# Tuning an antibody Fv against the thioesterase THEM4

An arginine flanked by glycine and serine, in a loop near the N-terminus, was the landmark of this site on the acyl-coenzyme A thioesterase THEM4 from Paenibacillaceae. The site continued along a charged helix and onto a strand bearing two glutamates.

Target sequence: MDTANGRSRMEHLSEIARNTFWGYVGCELEFMDEKKVIVTLDVREHHLNLIGILHGGVHTTLLDSAMGIIAMAARPGEDVVTSSMNVHFTSPVRIGKVTVIAEILHTSGKTITTQGTLRSADDTLCALATASFRIIEKKA

Starting Fv: VH: QVQLQESGPGLVKPSETLSLTCTVSGFSVSYSNWHWVRQAPGKGLEWLGVIYDEGNTYYNTPFTSRLTISVDTSKNQFSLKLSSVTAADTAVYYCARSLSLALRHWGQGTLVTVSS VL: EIVLTQSPDFQSVTPKEKVTITCRASQSVKDHLHWYQQKPDQSPKLLIKHASTLQSGIPSRFSGSGSGTDFTLTINSLEAEDAATYYCQQSNDDPYTFGQGTKLEIK

Nothing was measured at the bench: the structures were computed, and every outcome was judged from the predicted interface. HC and LC mark the binder's heavy and light chains, numbered sequentially along each chain rather than by an antibody scheme. Each variant was compared with the parent sequence, meaning the best design up to that point.

## HC CDR1 and LC CDR3

The HC Tyr31→Phe/Ser98→Thr variant was predicted to bind less tightly than the parent sequence. HC Tyr31 had rested against target Phe31 and Asp33, while HC Ser98 had only grazed target Glu11. The mutations removed a hydroxyl and added a branching methyl, respectively. The variant could not be placed on the target with confidence, so the contacts did not show which was responsible.

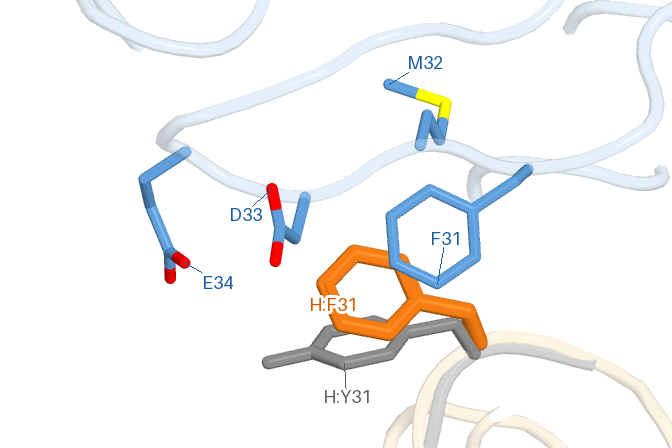
HC Tyr31→Phe, laid onto the parent's pose near target Phe31, Met32, Asp33 and Glu34, with the old side chain gray, the new one orange and target residues blue. Only one of the repeated predictions is pictured each time, with dashes for its possible hydrogen bonds; the text follows the consensus of the predictions, so the two can differ.

The modelled complex with LC Ser91→Gly/Tyr96→Val was likely looser than the parent's. The backbone of LC Ser91 had hydrogen-bonded to target Arg7, which glycine merely brushed. LC Tyr96 had lightly touched target Arg7 and Glu11, whereas valine made no lasting contact. A more flexible backbone or the missing ring may have left that arginine less supported, but the mutations were not tested separately.

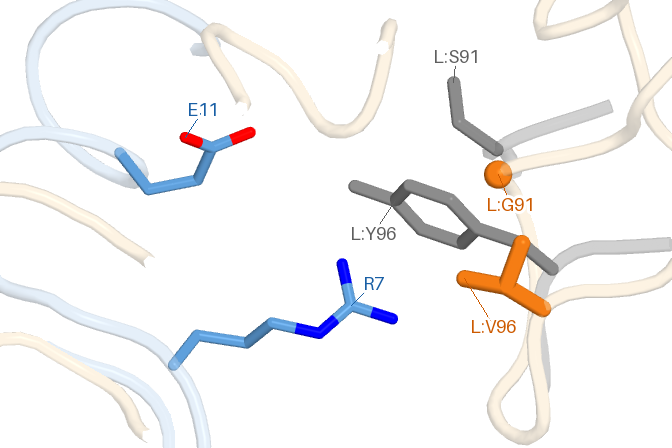
LC Ser91→Gly/Tyr96→Val beside target Arg7 and Glu11.

## HC CDR2 and LC CDR1

Changing HC Tyr52→Asn tightened the predicted hold on the target. Tyrosine had lain against target Gly6 and Arg7, while asparagine touched only the glycine, and the pose shifted. HC Asn33 gained a hydrogen bond to the target Gly6 backbone and contact with target Arg7, and HC Tyr58 settled against target Gly6.

In exchange, HC Phe27 left target Glu30, and hydrogen bonds were lost from HC Asn33 to target Ser8 and from LC His32 to target Arg18. The benefit plausibly came from reseating the target loop. This variant became the parent sequence.

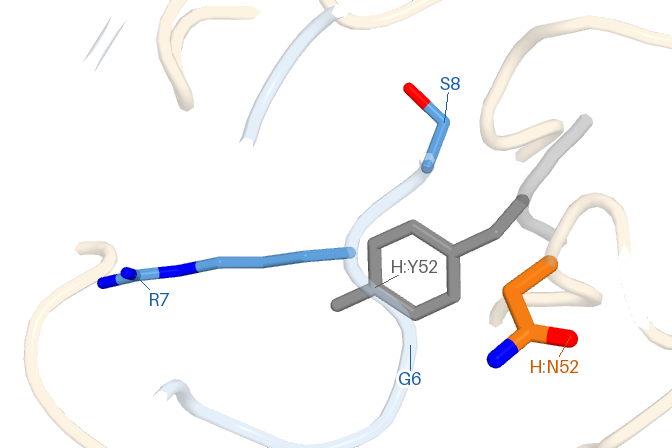
HC Tyr52→Asn beside target Gly6, Arg7 and Ser8.

LC Asp31→Trp was computed to be strongly unfavorable. Aspartate had formed a salt bridge with Arg18 on the target helix, and tryptophan could lean on that arginine but not balance its charge. Farther away, HC Asn33 lost contact with target Arg7 and a bond to the target Ser8 backbone, and HC Leu99 left target Met10. Losing the charge pair, adding bulk or both probably unsettled the wider interface.

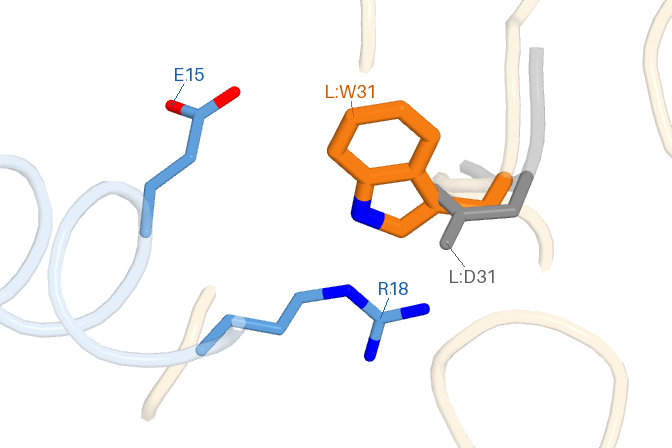
LC Asp31→Trp near target Glu15 and Arg18.

## HC CDR3 and the rim of the site

The HC Tyr58→Ser/Leu99→His variant was expected to bind more weakly than the parent sequence. HC Tyr58 had covered target Asn5 and Gly6, and serine found no stable contact. HC Leu99 had touched target Met10 and bonded through its backbone to target Glu11. Histidine instead met target Glu28 and hydrogen-bonded to the target Leu29 backbone. New bonds from HC Asn52 to the target Arg7 backbone and from LC His32 to target Arg18 apparently did not compensate.

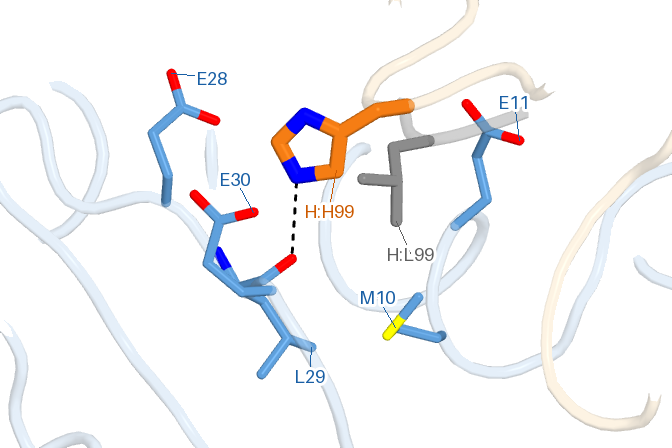
HC Leu99→His among target Met10, Glu11, Glu28, Leu29 and Glu30.

With HC Tyr58→Ala alone, the modelled complex was about as tight as the parent's. Alanine still reached target Asn5, though not Gly6. HC Asn52 gained a bond to the target Arg7 backbone, while HC Asp53 lost contacts with target Ser8 and Arg9, and HC Leu99 with target Met10. The ring seemed dispensable, casting suspicion on the previous variant's histidine without clearing its serine.

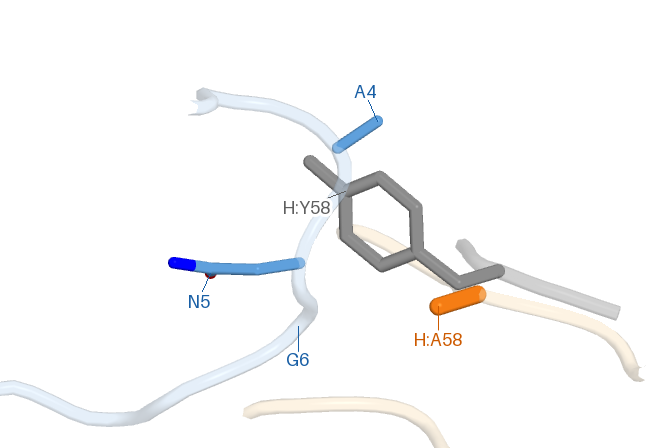
HC Tyr58→Ala beside target Ala4, Asn5 and Gly6.

Changing HC Ser100→Asp left the predicted hold neither tighter nor looser. Serine had skimmed target Glu11, Ser14 and Glu28. Aspartate hydrogen-bonded to target Ser14 but brought its negative charge near target Glu28, so attraction and repulsion may have cancelled. The parent sequence stayed as it was.

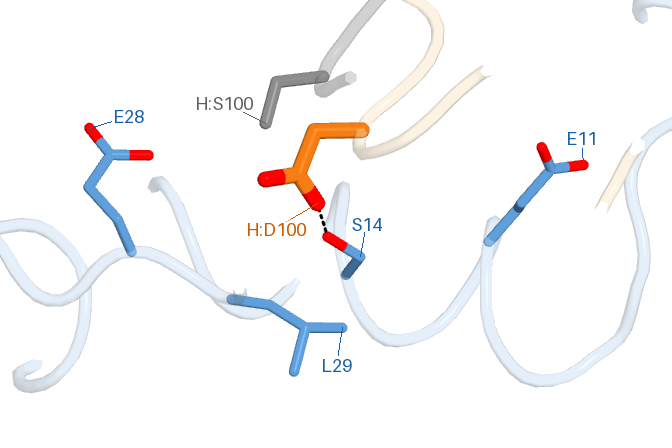
HC Ser100→Asp near target Glu11, Ser14, Glu28 and Leu29.

HC Ser30→Ile/LC Ser91→Thr had no appreciable computed effect. Neither residue at HC position 30 engaged the target steadily, and both at LC position 91 only grazed target Arg7. HC Glu54 gained a salt bridge to target Arg9, while HC Asp53 lost its bond to that residue's backbone and HC Leu99 left target Met10, apparently an even trade.

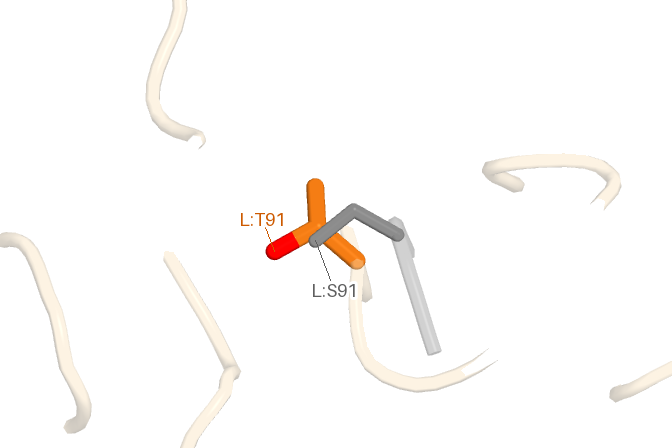
LC Ser91→Thr, with no target residue close enough to be drawn.

## The HC loops around target Arg7 and Glu11

The HC Ser28→Pro/Asn33→Tyr variant was predicted to bind far less tightly than the parent sequence. HC Ser28 had scarcely reached target Phe31 and Asp33. HC Asn33, however, had nestled against target Arg7, Ser8 and Glu11, hydrogen-bonding to that glutamate and to the target Gly6 and Ser8 backbones. The variant gave no reliable pose. Tyrosine may have been too large for this polar niche, although proline could also have distorted HC CDR1.

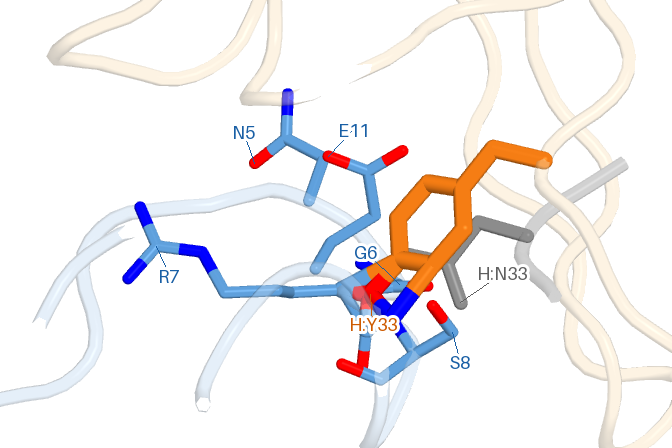
HC Asn33→Tyr with target Asn5, Gly6, Arg7, Ser8 and Glu11.

The modelled complex bearing HC Leu99→Ala was likely no different in strength from the parent's. Alanine gave up target Met10 but kept the backbone hydrogen bond to target Glu11, and HC Phe27 regained contact with target Glu30. Since histidine had lost that bond, the main chain here may have mattered more than the hydrophobic side chain.

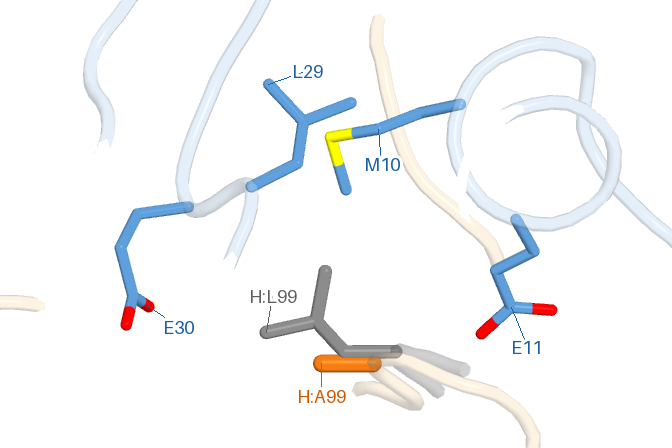
HC Leu99→Ala near target Met10, Glu11, Leu29 and Glu30.

Changing HC Asn52→Trp left the expected hold about the same. Tryptophan extended the contact from target Gly6 to Arg7 and Ser8, and the pose shifted. HC Asn33 lost its bonds to the target loop's backbone, while HC Asn56 bonded to the target Gly6 backbone and the HC Ser100 backbone to target Glu11. With so large a ring tolerated, small size alone could not explain asparagine's advantage over tyrosine.

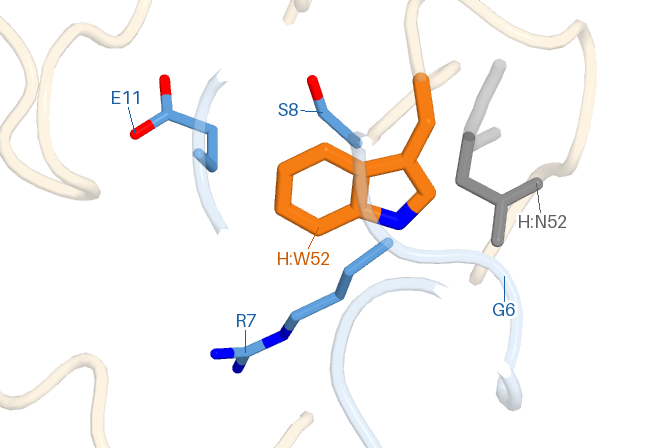
HC Asn52→Trp beside target Gly6, Arg7, Ser8 and Glu11.

HC Leu101→Arg was neutral in the prediction. Leucine had rested on target Arg7. Arginine kept that contact and added a salt bridge to target Glu11, and LC Asp94 paired with target Arg7. The likely offsets were the two arginines' neighboring positive charges and the loss of bonds from HC Asn33 to the target loop. The parent sequence still carried only HC Tyr52→Asn.

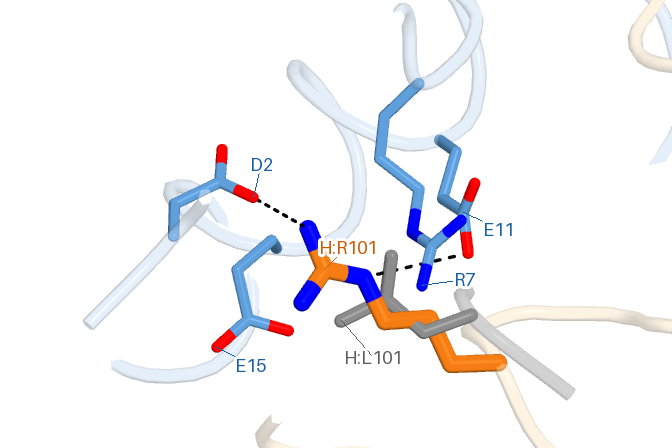
HC Leu101→Arg among target Asp2, Arg7, Glu11 and Glu15.

## The CDR1 loops along the target helix and loop

The HC Ser100→Asp/LC His32→Tyr variant was predicted to bind more tightly than the parent sequence. Like histidine, LC Tyr32 hydrogen-bonded to target Glu15, but its larger ring also pressed against that residue. HC Asp100 only brushed target Ser14, Glu15 and Arg18, and HC Leu99 lost contact with target Met10. Because the aspartate alone had been neutral, the gain probably came from the tyrosine or from the combination. Both mutations were carried forward.

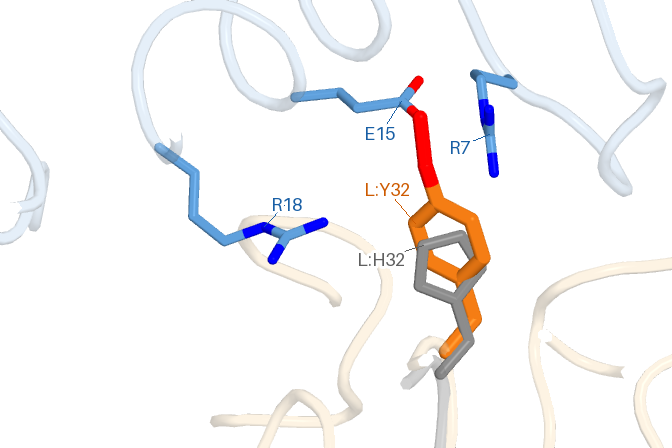
LC His32→Tyr near target Arg7, Glu15 and Arg18.

The modelled complex with HC Asn33→Ser was likely tighter than that of this new parent. There, asparagine had hydrogen-bonded to target Glu11, whereas serine bonded to the target Gly6 and Ser8 backbones. HC Asn52 gained contact with target Gly6 and a bond to the target Arg7 backbone, and HC Asp53 met target Arg9. The shorter side chain plausibly let the target loop sit closer. The mutation was kept.

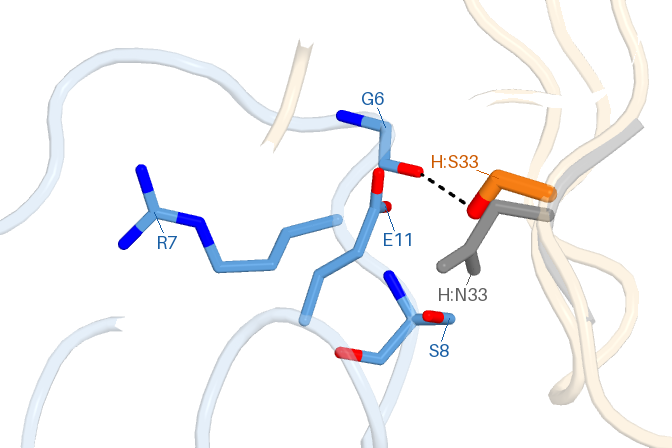
HC Asn33→Ser beside target Gly6, Arg7, Ser8 and Glu11.

## The whole interface

The best design combined HC Asn33→Ser/Tyr52→Asn/Ser100→Asp with LC His32→Tyr. It had a confidently modelled interface and was predicted to bind far better than the starting Fv.

Final Fv: VH: QVQLQESGPGLVKPSETLSLTCTVSGFSVSYSSWHWVRQAPGKGLEWLGVINDEGNTYYNTPFTSRLTISVDTSKNQFSLKLSSVTAADTAVYYCARSLDLALRHWGQGTLVTVSS VL: EIVLTQSPDFQSVTPKEKVTITCRASQSVKDYLHWYQQKPDQSPKLLIKHASTLQSGIPSRFSGSGSGTDFTLTINSLEAEDAATYYCQQSNDDPYTFGQGTKLEIK

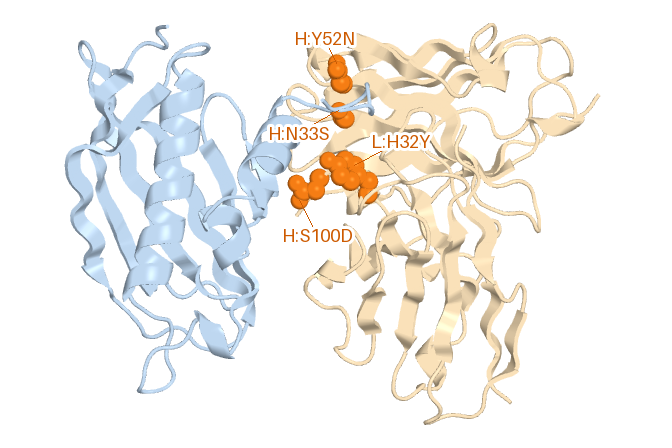
The final complex, with the target pale blue, the binder pale orange and side chains that differ from the start as orange spheres.

Along the target loop, the predictions favored compact polar residues that bonded to its backbone, namely HC Ser33 and Asn52, with HC Asp53 pairing with target Arg9. Along the helix, they favored an acid at LC position 31 for target Arg18 and, alongside HC Asp100, a hydrogen-bonding aromatic at LC position 32 for target Glu15. The backbone of HC residues 99 to 101 held target Glu11, which may explain the tolerance for several side chains there. On the strand, LC Lys49 and HC Arg104 supplied positive partners for target Glu28 and Glu30.

The predictions argued against trading the LC Asp31 salt bridge for bulk. With the blame unresolved within each pair, they also disfavored HC Phe31 with Thr98, LC Gly91 with Val96, HC Ser58 with His99, and especially HC Pro28 with Tyr33.